The target is the anti-sigma factor antagonist from Micromonosporaceae.

Target sequence: MSLSIQTRRRGDRETVISLHGEVDYATALDLRAAISATLTAGDVDSVVVDLAGVTFLDSTGVGTLVVATRICNDLRVEFRVCDPNPFIAKLFTVVGVAEMLGLPPAPGVSPRTIRQRAKSPASQVA

Starting antibody Fv (VH and VL, each numbered sequentially): VH: QVQLVQSGAEVKKPGSSVKVSCKASGGTFSNYVFHWVRQAPGQGLEWMGGIVRVRGTTDYNQRFKGRVTITADESTSTAYMELSSLRSEDTAVYYCARPVFDPRDFYFTLYWGQGTLVTVSS VL: DIVMTQTPLSLSVTPGQPASISCRSSQSLSFYDYLQDLHWYLQKPGQSPQLLIYFASRRFSGVPDRFSGSGSGTDFTLKISRVEAEDVGVYYCMQDLEHPLTFGQGTKLEIK

The two are predicted to dock like this:
Amino acid sequence: MSLSIQTRRRGDRETVISLHGEVDYATALDLRAAISATLTAGDVDSVVVDLAGVTFLDSTGVGTLVVATRICNDLRVEFRVCDPNPFIAKLFTVVGVAEMLGLPPAPGVSPRTIRQRAKSPASQVA
Amino acid sequence: QVQLVQSGAEVKKPGSSVKVSCKASGGTFSNYVFHWVRQAPGQGLEWMGGIVRVRGTTDYNQRFKGRVTITADESTSTAYMELSSLRSEDTAVYYCARPVFDPRDFYFTLYWGQGTLVTVSS
Amino acid sequence: DIVMTQTPLSLSVTPGQPASISCRSSQSLSFYDYLQDLHWYLQKPGQSPQLLIYFASRRFSGVPDRFSGSGSGTDFTLKISRVEAEDVGVYYCMQDLEHPLTFGQGTKLEIK
């Protein structure tokens, strides 16, 4: 379907990327482009993807967020998501990425076993 | 065009220290991290440590415990690596590198300086 | 520290023939089952290293499609389908899953 993206600064060195609509195979490139533009500017310590307006997110969307997390870890930039709807929160828990993205596990869902977990970017910054 | 320009080659005696500079100029700067990697003649690459320029936070390879100090000067866009208590096995080319994000790949690569030869000899 | 072991340490290849380089890590390089934090660099004679392959299998922009990477967990392979004269140099695998960043010993590729 479609995805609308708004980017804003919050405080000195944090960028919030607010998403509205669907994150899937067709729209994930738009999310990727917004994250890329933020990181290319090079003046942030933290990036937050606000999912409050997201009605659908599939495995392509999860993959994009996982890659962004890994890149930000290498750049020593904090990366997290906030405000997923209950279905998306459940998805993150089931596939085992909720903690990595800065979220608690969804209620009533058994997380996947994560065998070779890397340190989160936030936990490596003093 | 982005460039990393390192200070010139140095010849040092055992037990002394060396401080290599790495100035970023041209293009867009990255504020994320500067890495230092060395390469002894005919040998492989060895990561020494890095600094997050904006925060001043450092992380070091434990192998160099206490001998390496990495610093940065935001006003001049310059990173420094100081190696103390030099030994003959510290003879190497010392590279600085920084991430250059490539949006087409949704990844970064390390952009490397030209290298600084440090020779430790009696 | 994660130890990276490359084999072979030296290759001599007739132009147009394939080449294969192995890299093994002492620990799994999988990041949350989504990525392999293993990258391949080429250092041409007299030059700084340049990125060829990232996340085990993704070619960096501008890298010819004769280069390919594969593998997961602890076993990774770089292949060159047809070696050309410009491919000479030392190939390194590198992990950035955790610090210290560590490299394989390097594989020197020469034309015979």

All structures and binding effects described here are computed predictions, not measurements.

## Trial 1: VH P99I

The binding prediction for VH P99I is essentially no change. Proline and isoleucine at this CDR-H3 position both rest against target L75, suggesting that either nonpolar side chain can cover this helix residue. Elsewhere, VL L35 reaches target V66, while VH Y32 loses a hydrogen bond to the backbone of target G42. The starting design remains the running best.

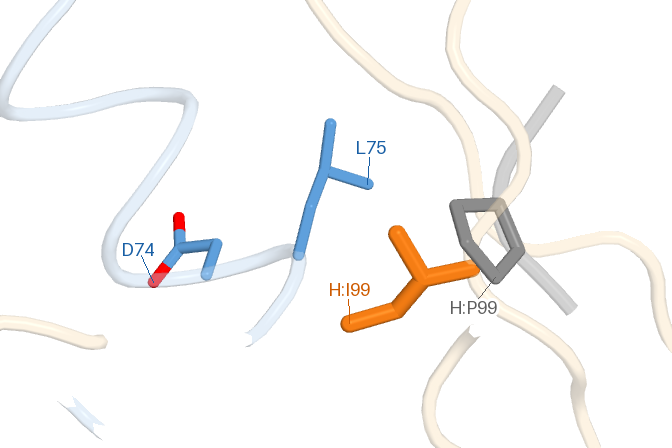
VH P99I beside target D74 and L75, with the old side chain in gray, the new one in orange and target residues in blue. In every panel, a dashed line is a polar contact in that particular model; the text goes by what most predictions agree on, which may be fewer bonds.

## Trial 2: VL D96N

The mutation modeled here is VL D96N, and it appears to enhance binding. The CDR-L3 aspartate forms a salt bridge with target R70 but lies close to the similarly charged target D74. Asparagine gives up the salt bridge, keeps the backbone hydrogen bond to R70 and hydrogen-bonds to D74. Relief of repulsion at this position probably outweighs the lost charge pair, even though VL D37 now sits near target D74. The mutation is carried forward.

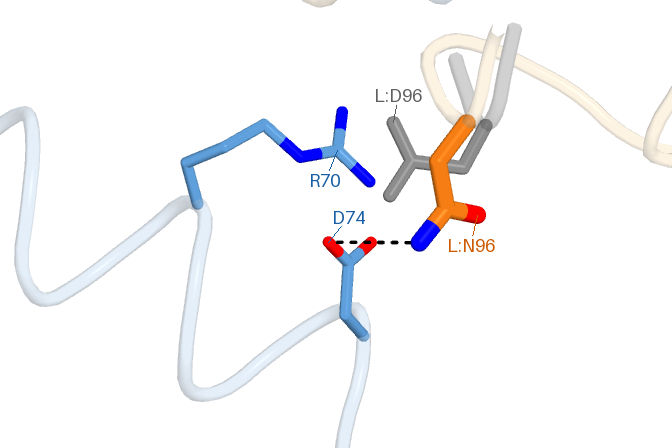
VL D96N with target R70 and D74.

## Trial 3: VH Y32N, D105H; VL Y32N, L35I

When VH Y32N and D105H and VL Y32N and L35I enter the running best, predicted binding declines. In CDR-H1, VH Y32 hydrogen-bonds to the backbone of target L39 and lies against L39, G42, L75 and V77, whereas asparagine makes no lasting contact. In CDR-L1, VL Y32N keeps target I114 but loses V97, M100 and Q116. VL I35 preserves the leucine's contacts, and VH H105 adds a backbone hydrogen bond to target R32. Removing the aromatic rings from largely nonpolar surfaces is a plausible cause, though not an isolated one. The set is dropped.

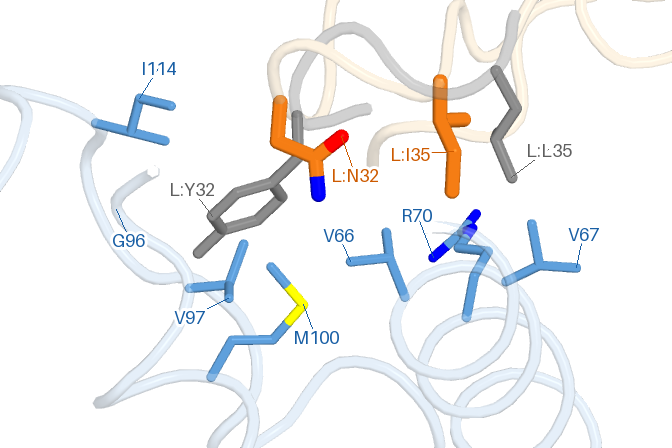
VL Y32N and L35I with target V66, V67, R70, V97, M100 and I114.

## Trial 4: VH Y32T; VL S28Y

VH Y32T with VL S28Y is predicted to be detrimental relative to the running best. Threonine, like asparagine, seems too short to fill the tyrosine's site around target L39 and L75. The new CDR-L1 tyrosine meets target R115, but other contacts disappear, including the salt bridge from VH D59 to target R76. Neither mutation is kept.

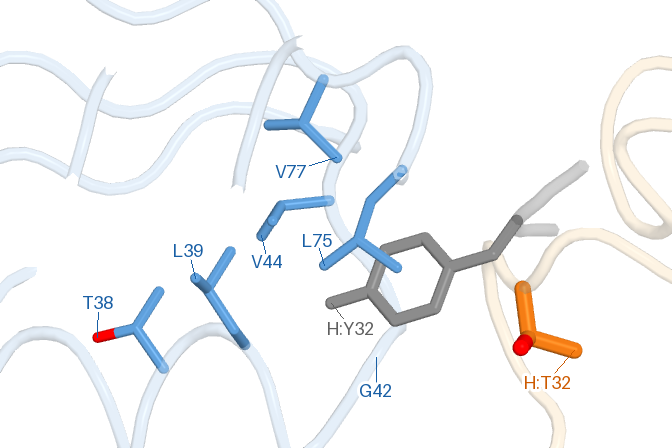
VH Y32T with target L39, G42, L75 and V77.

## Trial 5: VH V52L, T57I, R104K, D105E

Versus the running best, the variant with VH V52L, T57I, R104K and D105E is expected to bind worse. Little changes locally: L52 in CDR-H2 still touches target R76, K104 in CDR-H3 keeps the backbone hydrogen bond to target R32, and VH positions 57 and 105 remain peripheral. The cost may be indirect, since VH R55 loses its salt bridge with target D45 and VH Y32 parts from target V77. The running best stands.

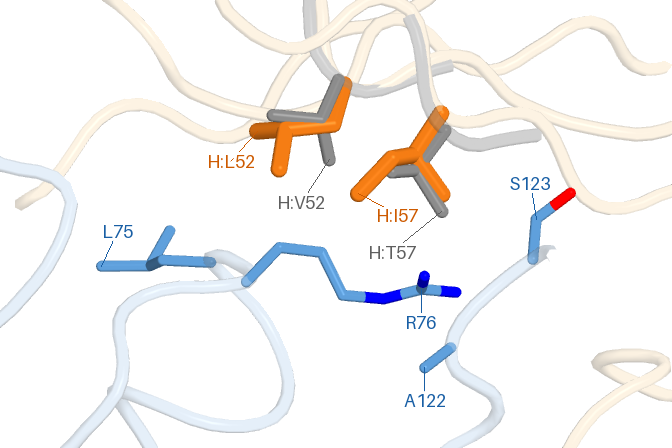
VH V52L and T57I near target L75, R76, A122 and S123.

## Trial 6: VH N31L; VL N96D

Introducing VH N31L and VL N96D sharply decreases predicted affinity. The VL reversion restores the salt bridge with target R70 but again places a negative charge beside target D74, in place of a hydrogen bond. In CDR-H1, leucine loses the asparagine's contact with target D43 and only grazes G42. The result fits the repulsion inferred in trial 2, although the leucine may contribute. Both are discarded.

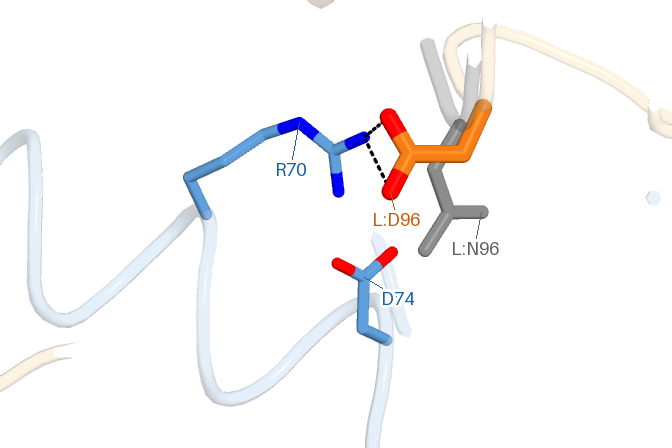
VL N96D with target R70 and D74.

## Trial 7: VL F31D, N96F

The computed call for VL F31D with N96F is about no change in binding. In CDR-L1, D31 exchanges the ring's packing against target V66, R70, M100 and Q116 for a salt bridge with R70. VL F96 loses the asparagine's hydrogen bonds but remains an uncharged neighbor of target D74, which gains a hydrogen bond from VH Y107. Gains and losses may cancel, so neither mutation is shown to be neutral alone. Neither is adopted.

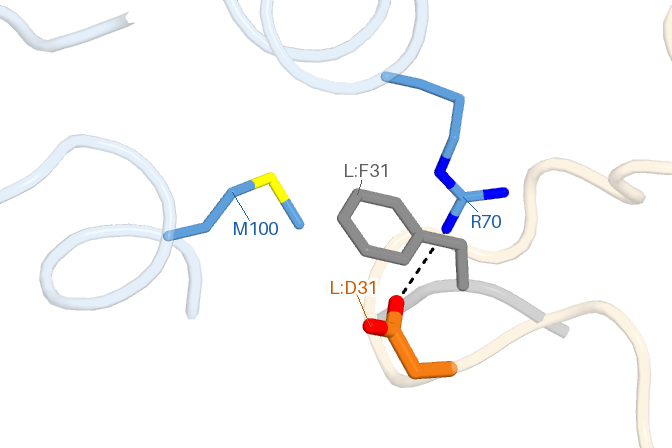
VL F31D with target R70 and M100, the old binder superimposed on the new pose.

## Trial 8: VH V33P, F108N

This trial models VH V33P and F108N, which together appear to strengthen binding. Proline in CDR-H1 keeps the valine's contact with target L75 and extends to R76. In CDR-H3, F108 lies against target D74 and L75, while asparagine retains L75 and hydrogen-bonds to the backbone of I71. A small amide may suit this partly polar stretch of helix better than a ring, but the proline could matter as much. Both are carried forward.

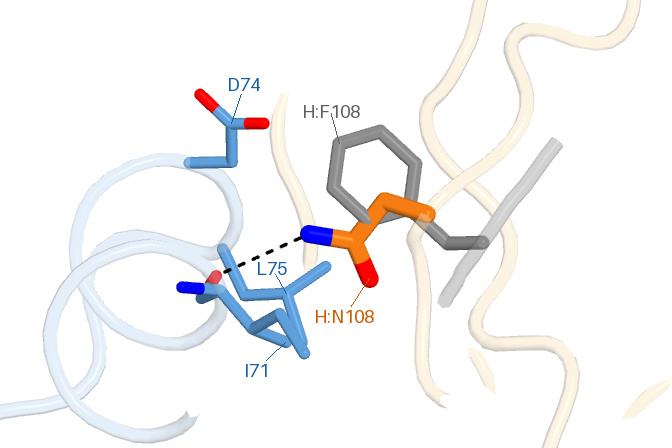
VH F108N with target I71, D74 and L75.

## Trial 9: VH P103Q; VL D37Q

When VH P103Q and VL D37Q are introduced, modeled binding declines steeply. VL Q37, in CDR-L1, still touches target R70 but cannot form the aspartate's salt bridge. VH Q103, in CDR-H3, reaches target A33. The binder shifts, gaining hydrogen bonds elsewhere while VH P99 and N108 come away from target L75. The lost charge pair, a change in the CDR-H3 loop, or both could be responsible. The pair is rejected.

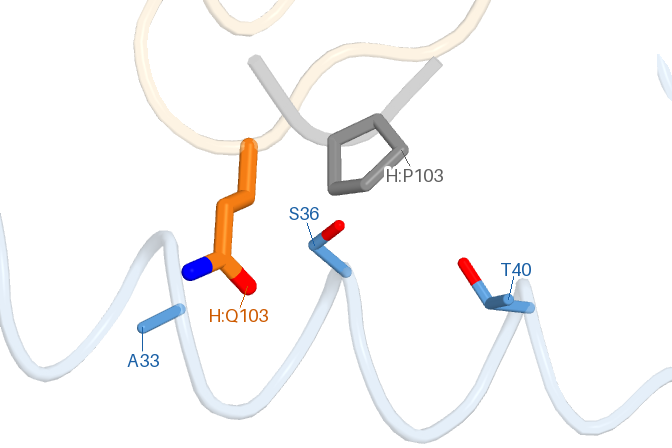
VH P103Q with target A33, S36 and T40.

## Trial 10: VH F101W, F106Y

VH F101W with F106Y is expected to be highly detrimental to binding relative to the running best. Both enlarge CDR-H3 rings that face the target's helices. Tryptophan keeps the contacts with target S36, L39 and I71. Tyrosine hydrogen-bonds to the backbone of target T64 but loses I35, A68 and I71. This nonpolar patch may accommodate a hydroxyl poorly, though crowding by the tryptophan is not excluded. Both phenylalanines stay.

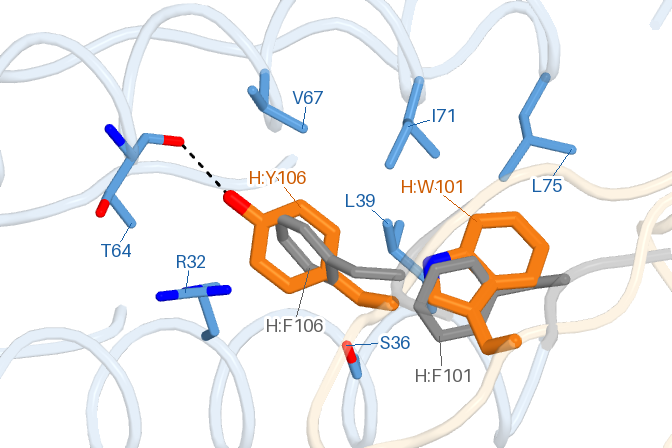
VH F106Y and F101W with target R32, S36, L39, T64, V67 and I71.

## Trial 11: VL Y32I, E98F

Versus the running best, VL Y32I with E98F is predicted to bind about equally well. Isoleucine loses target V97 but retains M100, which asparagine fails to do in trial 3, so a nonpolar side chain may suffice here. Neither residue at CDR-L3 position 98 engages the target steadily, while CDR-H1 gains contacts with target G42 and V77. The running best is unchanged.

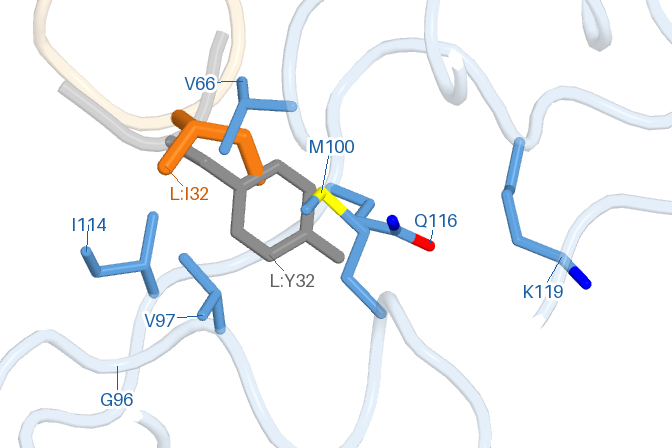
VL Y32I with target G96, V97, M100 and I114.

## Trial 12: VH Y32N; VL L97F

Introducing VH Y32N and VL L97F greatly lowers computed affinity. Asparagine again forfeits the hydrogen bond to the backbone of target L39 and only brushes L75, which also loses contact with VH P99 and N108. CDR-L3 position 97 stays at the margin of the interface. Each replacement of VH Y32 accompanies a predicted loss, suggesting that the tyrosine matters, although none is made alone. Neither mutation is retained.

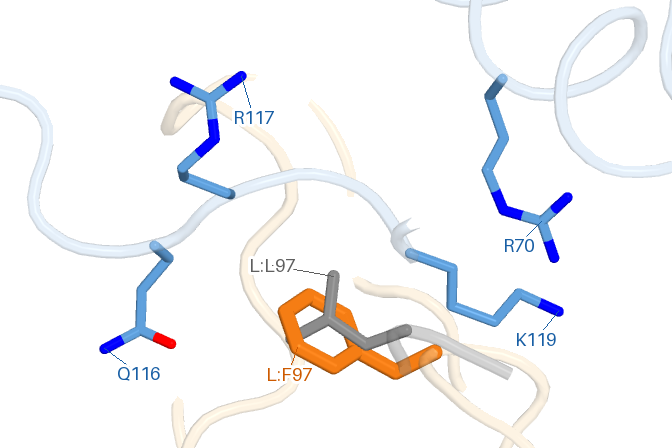
VL L97F near target R70, Q116, R117 and K119.

## Trial 13: VH N31L; VL N96D

The binding prediction for VH N31L and VL N96D, now on the running best from trial 8, is a loss. VL D96 again trades the hydrogen bond to target D74 for a like-charge approach, and the regained salt bridge with R70 apparently does not compensate. VH L31 makes only glancing contacts, mainly with target loop residues G42 to D45, and the binder shifts position. The two effects remain unseparated, and the pair is dropped.

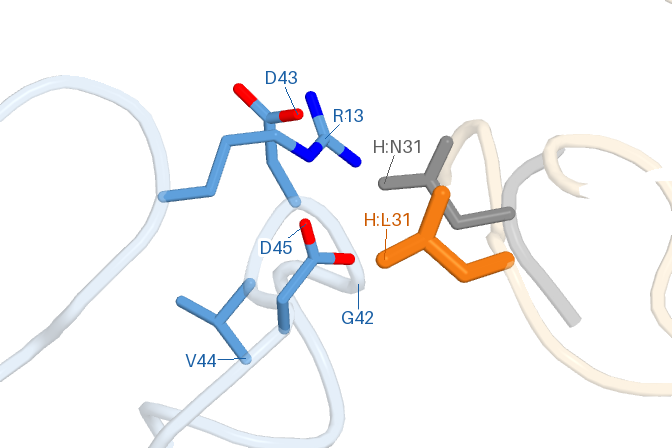
VH N31L near target R13, G42, D43, V44 and D45.

## Trial 14: VH Y107V; VL H99Q

Modeled here are VH Y107V and VL H99Q, and they appear to enhance binding. Before and after mutation, the CDR-H3 residue only skims target I71 and the CDR-L3 residue only skims target R76. VL F55 also loses contact with target R70, so the contacts do not explain the gain. Both mutations join the running best.

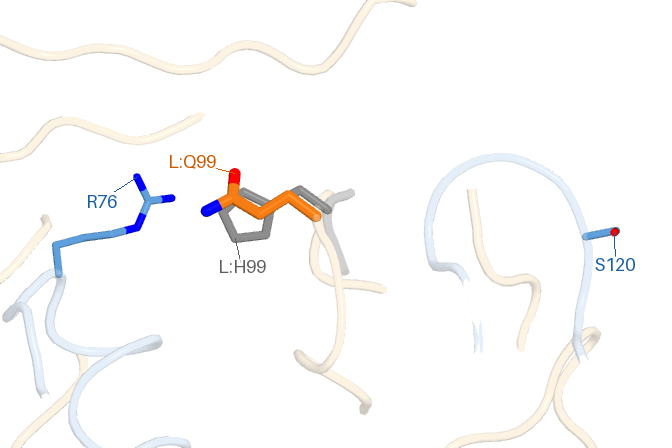
VL H99Q near target R76 and S120.

## Trial 15: VH P103A; VL D33N, Y34V, Q36D

When VH P103A and VL D33N, Y34V and Q36D are added to the running best, predicted binding improves. In CDR-L1, N33 gives up a salt bridge with target R112, V34 keeps target G63 and V66 but loses V62, and D36 makes no lasting contact. VH A103, like proline, stays at the periphery. VL F31 newly reaches target T69, which hints that CDR-L1 settles better against the helix, but no single mutation can be credited. All four are kept.

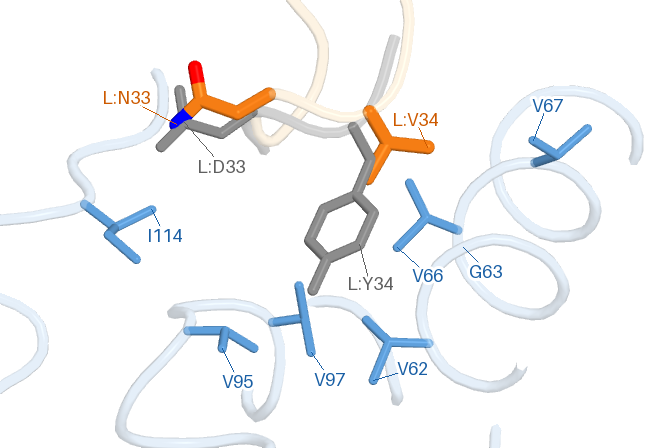
VL Y34V and D33N with target V62, G63, V66 and I114.

## The final design

The best design overall comes from trial 15. It carries VH V33P, P103A, Y107V and F108N and VL D33N, Y34V, Q36D, D96N and H99Q. It is predicted to bind far better than the starting design, and its interface is modeled with confidence.

Final sequence: VH: QVQLVQSGAEVKKPGSSVKVSCKASGGTFSNYPFHWVRQAPGQGLEWMGGIVRVRGTTDYNQRFKGRVTITADESTSTAYMELSSLRSEDTAVYYCARPVFDARDFVNTLYWGQGTLVTVSS VL: DIVMTQTPLSLSVTPGQPASISCRSSQSLSFYNVLDDLHWYLQKPGQSPQLLIYFASRRFSGVPDRFSGSGSGTDFTLKISRVEAEDVGVYYCMQNLEQPLTFGQGTKLEIK

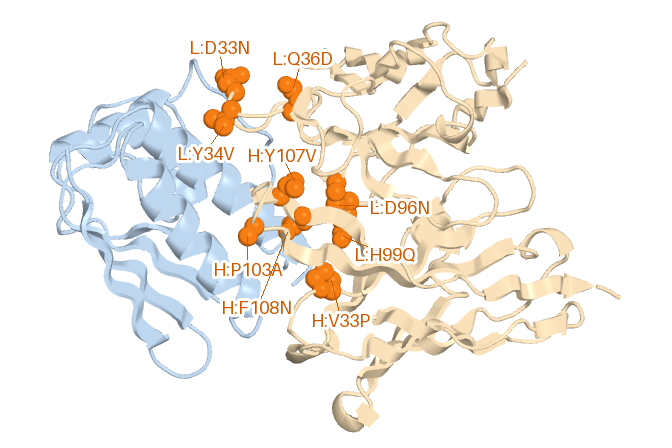
The final complex, with the target in pale blue, the binder in pale orange and side chains that differ from the start as orange spheres.

## What the predictions favor

The predictions favor aromatic and nonpolar side chains over the target's helices. VH F101 covers target S36, L39 and I71, and VH F106 covers target R32, I35, V67, A68 and I71. VH Y32 combines a ring against target L75 and V77 with a hydrogen bond to the L39 backbone. VH P33, P99 and N108 also surround target L75, with the asparagine bonding to the I71 backbone. VL F31, Y32, V34 and L35 cover the surface around target V66, V67 and M100, where side-chain size appears less constrained.

Around target R70 and D74, charge placement seems important. The favored arrangement is an acid at VL 37 to pair with the arginine and a neutral residue at VL 96, where asparagine can hydrogen-bond to the target aspartate.

The predictions argue most directly against aspartate at VL 96. On the evidence of combined mutations, they also disfavor short polar residues at VH 32, removal of the charge at VL 37, and larger or more polar rings at VH 101 and 106.